# Fitting an antibody to an Enterococcus bacteriocin immunity protein

Let us begin with a lysine. It sat at the end of a helix in our target, a bacteriocin immunity protein from Enterococcus, where both chains of an antibody Fv met it.

Here is the target: MKPKAKRLYELIHEIYKQPTYPLSQVEKQAFFEAAQKLTNNQERISLIAYRLYLTEEKAAQSHQSYKELQYLKKLLLKYRWKYYLGAVLPSSFIR

And here is the starting antibody: VH: QVQLVQSGAEVKKPGSSVKVSCKASGGTSIMFYIHWVRQAPGQGLEWIGRIDMVLGTTNYNQKFKGRATITADKSTSTAYMELSSLRSEDTAVYYCAREEFVSPHPFGYWGQGTLVTVSS VL: QIQLTQSPSSLSASVGDRVTITCSASSSTLNLYWYQQKPGKAPKAWIYYTSNLESGVPSRFSGSGSGTDYTLTISSLQPEDFATYYCQQGKSYPFTFGGGTKVEIK

Predicted structure:
């Protein structure tokens, strides 16, 4: 597993274990699907981060004192930019 | 539906090693952890360590670091715990316990236990 | 590492009694769990995150606490409740257990 994928996977697992800020069913499903995709290495990390970002951002806004959610938001924003550039630039630019 | 089946009881001499297996079956995901916990006769529970069945990464109780080795065979969903330099105080029932990635509980499912007896 | 002290180490009680078991942590934890163990059997997950009952656990069981002090309460003890109960912290490695509380028939 690539270092970035491992980092996201472990952080998602840690978020599942937080007892004070329970995730909604929608958030649980989104985080679980992202973790599954990180383990099979079939999708780009930037795409996984792109798909998870809005759900995670909402969770982070609802739980501003929960440091792991805030840190995950920062990582997803950082990692998704490559996917976003792929959506607006020719593929030859994003190598 | 989740099931953990452990290897059979073992009798060992001091200074030798033992390797206990834990075969996992059932559940909805390949994403889980196997923890190892032991219980000496008439005593409480003691955490030895755990392995991530996806990543193969481990965490050990410092008490056992250097003597305990936890490994996994992902193709058979089987975890192993090897304890070396055995002493009489290592006589215990050794349990494996499964933590699902999505579960709030670190020890949600338990194996049947494996009695390891260390005697001369 | 976080040490857990359970009290009492054993108790005798009659069917119908209210039973309270305490678990004190050496530092604050919110990841406090309870297990039930019967002789010759593996422990069973019983209560997670202080107060949430596992599926199939009777409603006469409850958990409470915060910071360093936690309790498990059985409101009306039944014959099937005679067992040893362990608390466990899952906040930091190494995960640690309390010494256990054996609940026996009086």
């Amino acid at each position: 597993m690539k270092p970035k994928a491992k980092r996201l996977y472990e952080l998602i697992h840690e978020i599942y274990k937080q007892p004070t800020y329970p995730l909604s069913q929608v958030e649980k499903q989104a985080f679980f699907e992202a973790a599954q995709k990180l383990t099979n290495n079939q999708e780009r990390i930037s795409l996984i981060a792109y798909r998870l970002y809005l759900t995670e951002e909402k969770a982070a806004q609802s739980h501003q004192s929960y440091k792991e959610l805030q840190y995950l938001k920062k990582l997803l924003l950082k990692y998704r930019w490559k996917y976003y550039l792929g959506a607006v630039l020719p593929s030859s630019f994003i190598r | 539906q989740v099931q953990l089946v452990q290897s059979g009881a073992e009798v060992k001499k001091p200074g030798s090693s033992v390797k206990v297996s834990c075969k996992a079956s059932g559940g909805t995901s390949i994403m889980f952890y196997i923890h190892w916990v032991r219980q000496a006769p008439g005593q409480g529970l003691e955490w030895i360590g755990r392995i991530d069945m996806v990543l193969g990464t481990t965490n050990y109780n410092q008490k056992f670091k250097g003597r305990a080795t936890i490994t996994a065979d992902k193709s058979t969903s089987t975890a192993y715990m090897e304890l070396s330099s055995l002493r009489s105080e290592d006589t215990a029932v050794y349990y494996c316990a499964r933590e699902e990635f999505v579960s709030p509980h670190p020890f949600g499912y338990w194996g049947q236990g494996t009695l390891v007896t260390v005697s001369s | 590492q976080i040490q857990l002290t359970q009290s009492p180490s054993s108790l005798s009680a009659s069917v119908g009694d209210r039973v309270t078991i305490t678990c004190s942590a050496s530092s604050s934890t919110l990841n406090l769990y309870w297990y039930q163990q019967k002789p010759g059997k593996a422990p069973k997950a019983w209560i997670y995150y202080t107060s949430n009952l596992e599926s199939g656990v009777p409603s006469r069981f409850s958990g409470s606490g915060s910071g360093t002090d936690y309790t498990l309460t059985i409101s009306s003890l039944q014959p099937e409740d005679f067992a040893t109960y362990y608390c466990q912290q899952g906040k930091s490695y190494p995960f640690t257990f309390g010494g256990g509380t054996k609940v026996e028939i009086k």

Every structure and outcome here was computed, and none was confirmed by experiment. Antibody residues are labelled heavy or light and numbered sequentially along each chain.

That lysine, target Lys17, formed a salt bridge with heavy Glu99. Nearby, the heavy chain covered a helical face including target Tyr9, His13, Tyr16 and Phe32, while the light chain reached a loop at target Pro19. Each variant was built on the best design so far, the incumbent, and compared with it.

## Heavy Tyr33Gln/light Leu30His

This variant looked like a worse binder than the incumbent in the prediction. Heavy Tyr33, in CDR-H1, had packed against and hydrogen-bonded to target His13, while light Leu30, in CDR-L1, had grazed target Pro19 and Thr20. No reliable pose emerged, but polar replacements may have sacrificed useful packing.

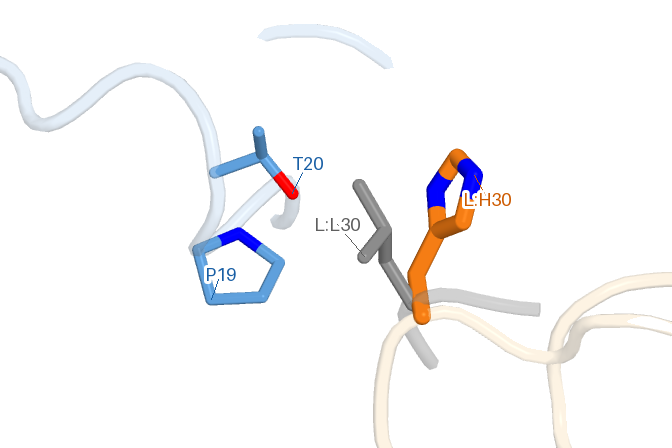
Light Leu30His, with the old side chain gray, the new one orange, and target Pro19 and Thr20 blue. Each close-up shows one of several predicted models, with close polar atoms joined by dashes; some don't hold up in repeat predictions, and the text doesn't count them.

## Heavy Glu100Asp/Phe101Val

In terms of predicted binding, these CDR-H3 changes made the antibody far inferior. Heavy Glu100 had only brushed target Lys17, whereas heavy Phe101 had nestled among target Tyr9, Ile12, His13, Tyr16 and Ala35. Valine probably could not fill that pocket, although the pose was uncertain and neither change was isolated.

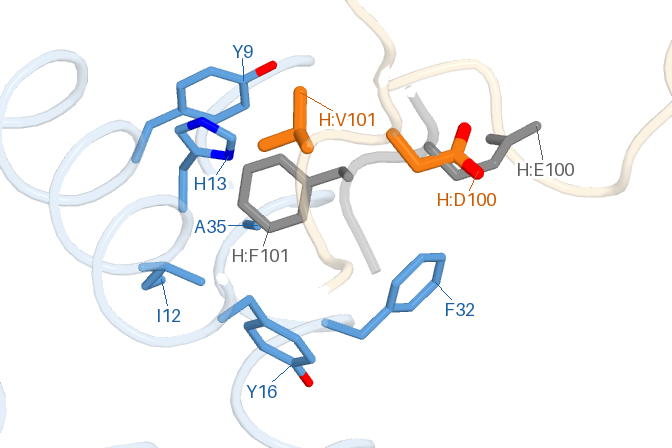
Heavy Glu100Asp/Phe101Val with target Tyr9, Ile12, His13 and Tyr16.

## Heavy Val102Phe/Ser103Gly

The computed effect on binding was neutral. In CDR-H3, phenylalanine kept valine's contacts with target Tyr16 and Phe32 and added Ala35, while glycine preserved the backbone hydrogen bond to target Lys17. However, heavy Met31 lost target Phe32 and heavy Phe101 lost target Tyr16, perhaps cancelling any gain.

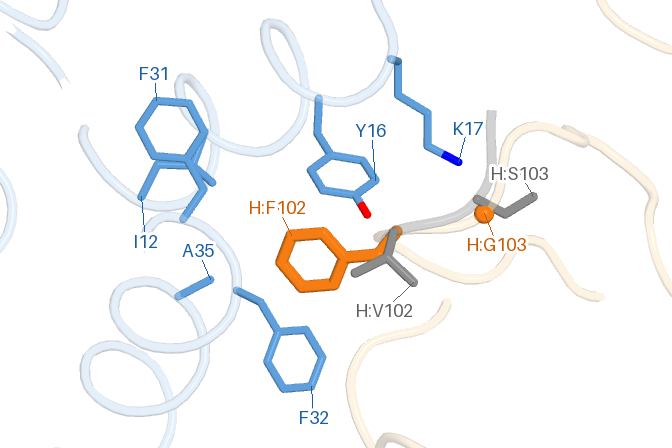
Heavy Val102Phe/Ser103Gly with target Tyr16, Lys17, Phe32 and Ala35.

## Heavy Val102Ile

As modelled, this variant looked like neither a better nor a worse binder. Isoleucine lay against target Tyr16 and Phe32 just as valine had, its extra carbon finding no new partner. Valine stayed.

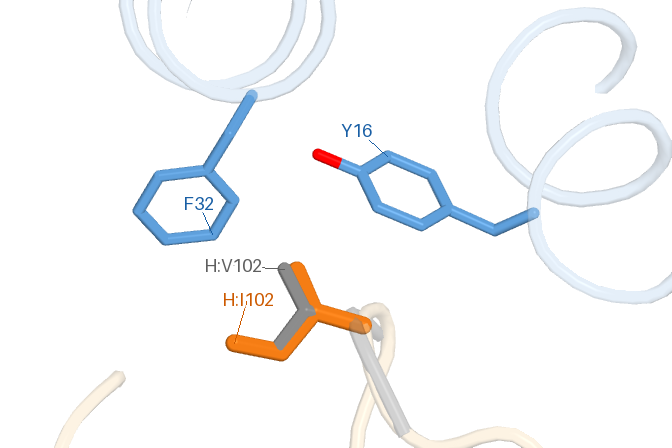
Heavy Val102Ile with target Tyr16 and Phe32.

## Heavy Met31Trp

For binding the target, this change was predicted to leave the antibody far inferior. The CDR-H1 methionine had fitted among target Tyr9, Phe32, Ala35 and Gln36. The variant could not be placed confidently, and a rigid double ring may have been too bulky for that space.

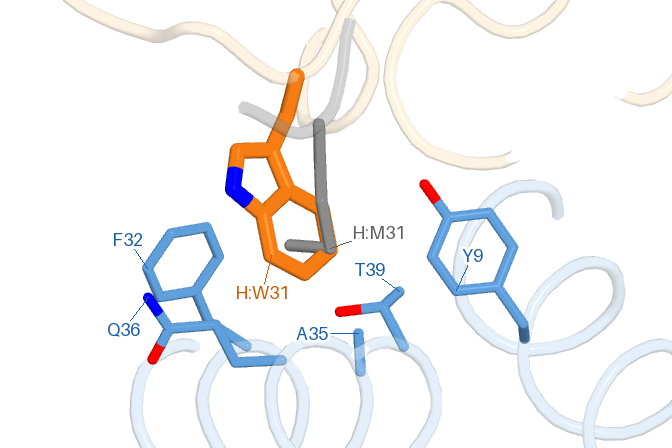
Heavy Met31Trp with target Tyr9, Phe32, Ala35 and Gln36.

## Heavy Met31Trp/Val102Tyr

The predicted effect of this pair on binding was negative. Both original side chains had touched target Phe32, so two larger aromatics may have crowded that patch. Without a dependable pose, contacts could not explain why the loss was milder than with tryptophan alone.

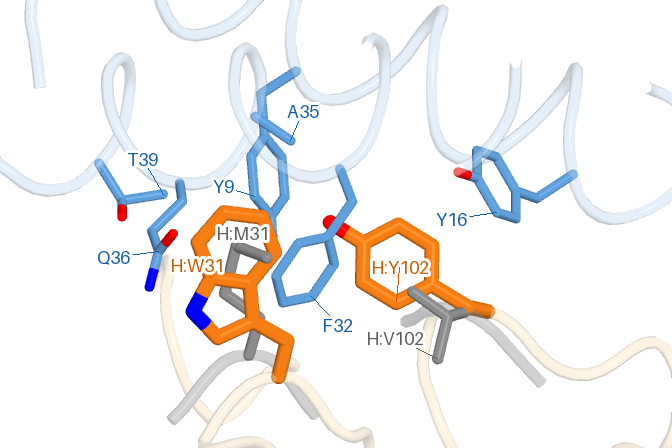
Heavy Met31Trp/Val102Tyr with target Tyr9, Tyr16 and Phe32.

## Heavy Met31Leu/Pro104Asn

This variant came out as a worse predicted binder, with an unsettled pose. Branched leucine may have followed the target's helices less well than flexible methionine. Heavy Pro104 had merely skimmed target Lys17, but replacing it could also have loosened CDR-H3.

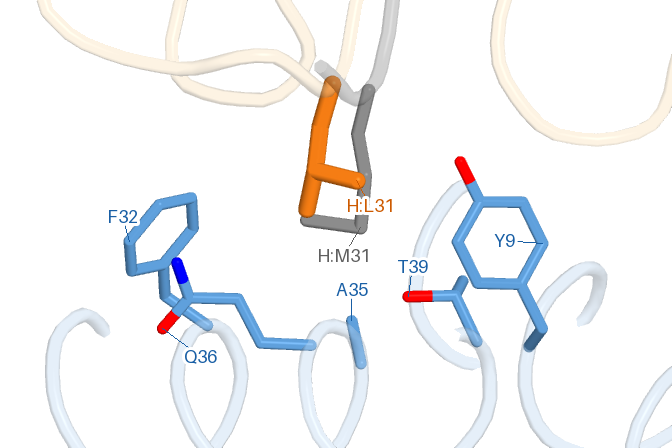
Heavy Met31Leu with target Tyr9, Phe32, Ala35 and Gln36.

## Light Asn31Thr

In expected binding, this change made the antibody inferior to the incumbent. The CDR-L1 asparagine had hydrogen-bonded to the backbone of target Lys17 and rested on Pro19. Threonine branches close to its backbone and perhaps fitted awkwardly, though no trustworthy pose confirmed that.

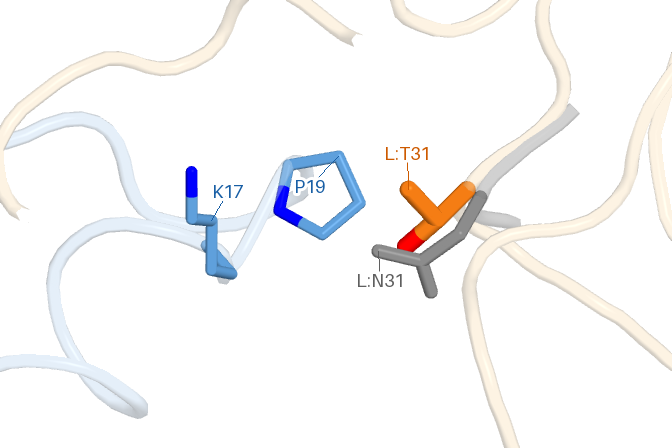
Light Asn31Thr, laid onto the earlier design's pose, with target Lys17 and Pro19.

## Heavy Ser103Tyr/light Tyr49Met

The modelled effect on binding was strongly negative. Heavy Ser103 had made a backbone hydrogen bond to target Lys17. Light Tyr49, in CDR-L2, had bonded to that lysine's backbone and packed against it and target Pro19. The pose was unresolved, leaving both added bulk in CDR-H3 and the lost light-chain ring as possible causes.

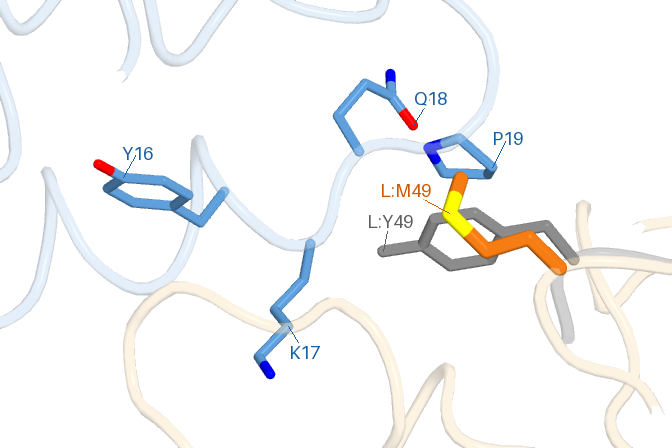
Light Tyr49Met, laid onto the earlier design's pose, with target Lys17, Gln18 and Pro19.

## Heavy Glu99Ser/Phe101Leu

This variant looked like a far worse binder in the prediction, and no clear pose emerged. In CDR-H3, serine removed the carboxylate that had paired with target Lys17 and hydrogen-bonded to His13, while leucine removed the pocket-filling ring. Either loss might have sufficed.

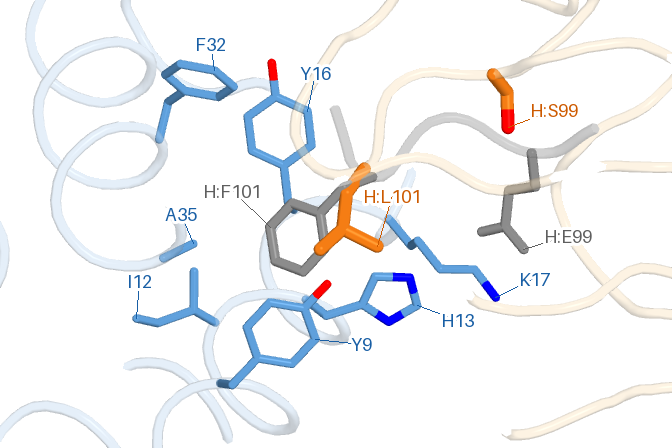
Heavy Glu99Ser/Phe101Leu with target Tyr9, His13, Tyr16 and Lys17.

## Heavy Tyr33Leu/light Leu30Val

In terms of computed binding, this pair made the antibody superior, and both changes were carried forward. Heavy Leu33 packed against target His13 without tyrosine's hydrogen bond, and light Val30 settled onto target Pro19, which leucine had only grazed. Elsewhere, heavy Val54 gained target Tyr9, while light Asn31 lost its bond to the target Lys17 backbone. Closer nonpolar packing seemingly outweighed the lost bonds, though neither change could be credited alone.

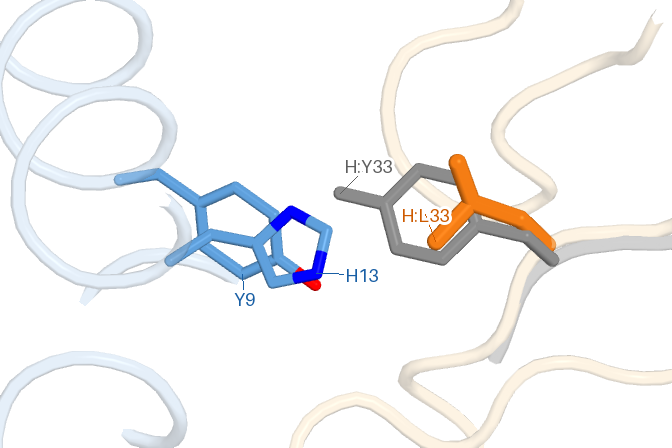
Heavy Tyr33Leu with target Tyr9 and His13.

## Light Tyr49Trp

The predicted effect on binding was positive, and this variant became the incumbent. Tyrosine had touched target Pro19 and hydrogen-bonded to the Lys17 backbone. Tryptophan gave up that bond but spread across target Lys17, Gln18 and Pro19, and light Asn31 regained its own bond. The broader ring plausibly suited this loop better.

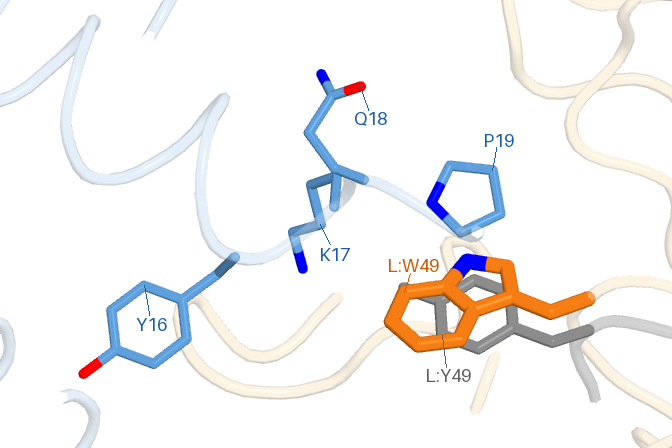
Light Tyr49Trp with target Lys17, Gln18 and Pro19.

## Light Asn31Ser/Thr50Val

As modelled, this variant looked like a better binder, and both changes were kept. Serine lost asparagine's bond to the target Lys17 backbone and only brushed that lysine and Pro19. Light position 50, in CDR-L2, had no consistent target contact before or after. The contacts did not explain this gain.

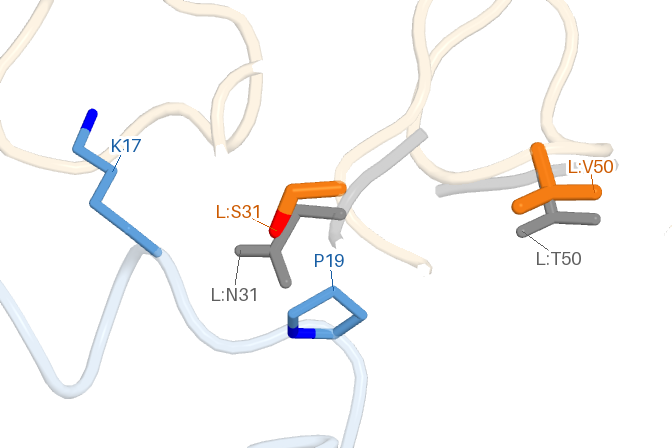
Light Asn31Ser/Thr50Val with target Lys17 and Pro19.

## Heavy Ile30Glu

In predicted binding, this change left the antibody on par with the incumbent, and it was not kept. The CDR-H1 isoleucine had scarcely reached target Thr39, and glutamate found no lasting partner, suggesting a peripheral position.

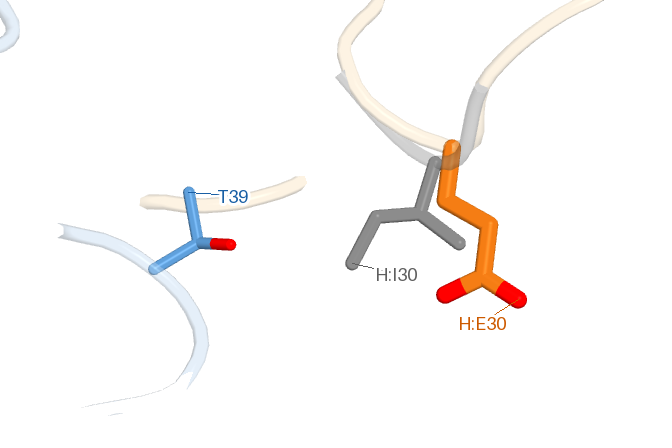
Heavy Ile30Glu with target Thr39.

## Heavy Val102Leu/light Ser31Tyr

The computed effect on binding was strongly negative. Leucine still touched target Tyr16 and Phe32, and tyrosine packed against target Gln18 and Pro19. But look at the centre: heavy Leu33 lost its packing on target His13, heavy Glu99 its hydrogen bond to that histidine, and heavy Phe101 a backbone bond to target Lys17. Added bulk may have shifted the whole antibody.

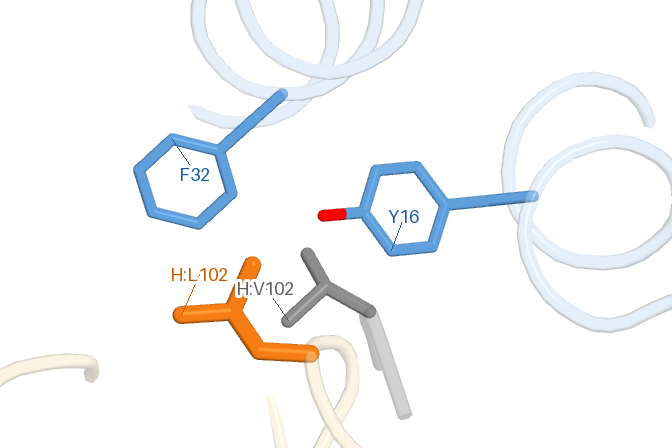
Heavy Val102Leu with target Tyr16 and Phe32.

## Heavy Glu99Arg

This variant looked like a far worse binder in the prediction. Glutamate had engaged target His13 and Lys17, whereas arginine yielded no convincing pose. Replacing the lysine's salt-bridge partner with a longer, positive side chain probably turned attraction into repulsion.

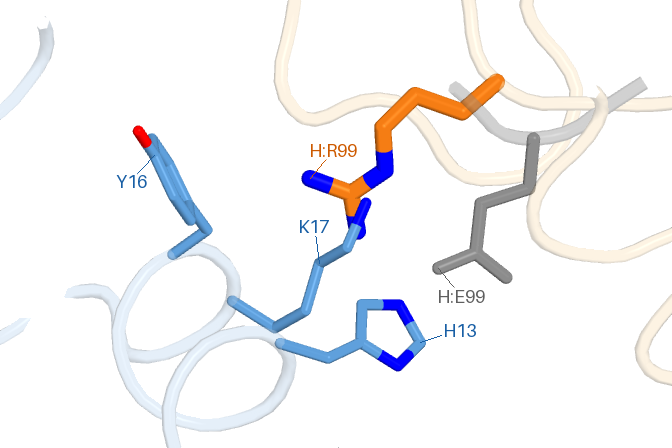
Heavy Glu99Arg, laid onto the earlier design's pose, with target His13, Tyr16 and Lys17.

## Heavy Phe101Arg

For binding the target, this change was predicted to make the antibody far inferior. The pose was uncertain, but the largely nonpolar pocket around target Ile12 and Ala35 presumably suited a ring much better than a charge. Valine and leucine here had also accompanied large losses.

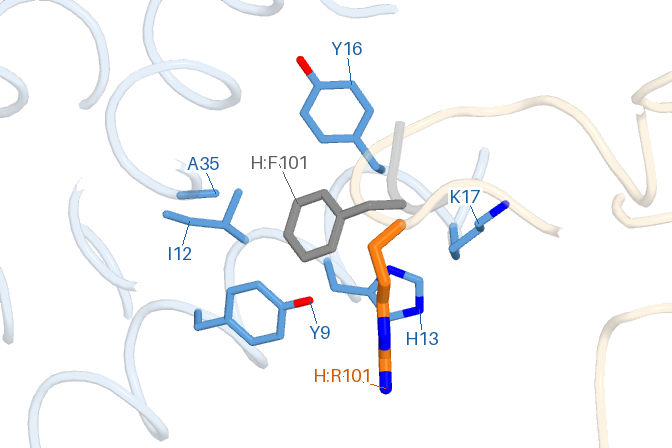
Heavy Phe101Arg with target Tyr9, Ile12, His13, Tyr16 and Ala35.

## Heavy Val102Phe

The expected effect on binding was negative. Phenylalanine touched target Tyr16 and Phe32 as valine had, so the contacts offered no explanation. Its earlier neutral showing had come alongside heavy Ser103Gly and on a different incumbent, and either difference might have mattered.

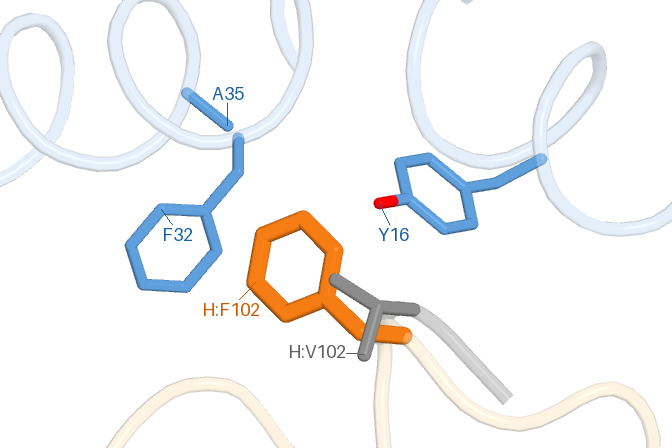
Heavy Val102Phe with target Tyr16, Phe32 and Ala35.

## Heavy Tyr33Leu with light Leu30Val/Asn31Ser/Tyr49Trp/Thr50Val

This combination was the overall best. It ranked far above the start in predicted binding, and its interface was modelled with moderate confidence.

Here is its sequence: VH: QVQLVQSGAEVKKPGSSVKVSCKASGGTSIMFLIHWVRQAPGQGLEWIGRIDMVLGTTNYNQKFKGRATITADKSTSTAYMELSSLRSEDTAVYYCAREEFVSPHPFGYWGQGTLVTVSS VL: QIQLTQSPSSLSASVGDRVTITCSASSSTVSLYWYQQKPGKAPKAWIYWVSNLESGVPSRFSGSGSGTDYTLTISSLQPEDFATYYCQQGKSYPFTFGGGTKVEIK

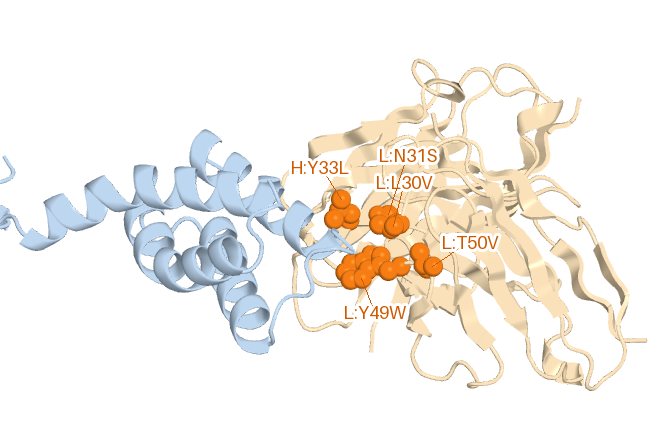
The whole final complex, with the target pale blue, the binder pale orange and side chains that differ from the start as orange spheres.

So what did this target want? On its helical face, the predictions favored an aromatic phenylalanine at heavy 101, a flexible methionine at heavy 31 and an acid at heavy 99, facing target His13 and Lys17. A modest hydrophobic side chain, valine or isoleucine, sufficed at heavy 102.

Over the target's loop, they favored a broad tryptophan at light 49. Nonpolar heavy Leu33 and light Val30 were favored as a pair, as were small light Ser31 and its neighbour, light Val50.

The predictions argued against positive charge at heavy 99 or 101 and tryptophan at heavy 31. Threonine at light 31 was also disfavored, and paired changes cast doubt on tyrosine there and on smaller side chains at heavy 101. Individual hydrogen bonds could be traded away, but every predicted improvement kept the phenylalanine in its pocket and the acid opposite the lysine.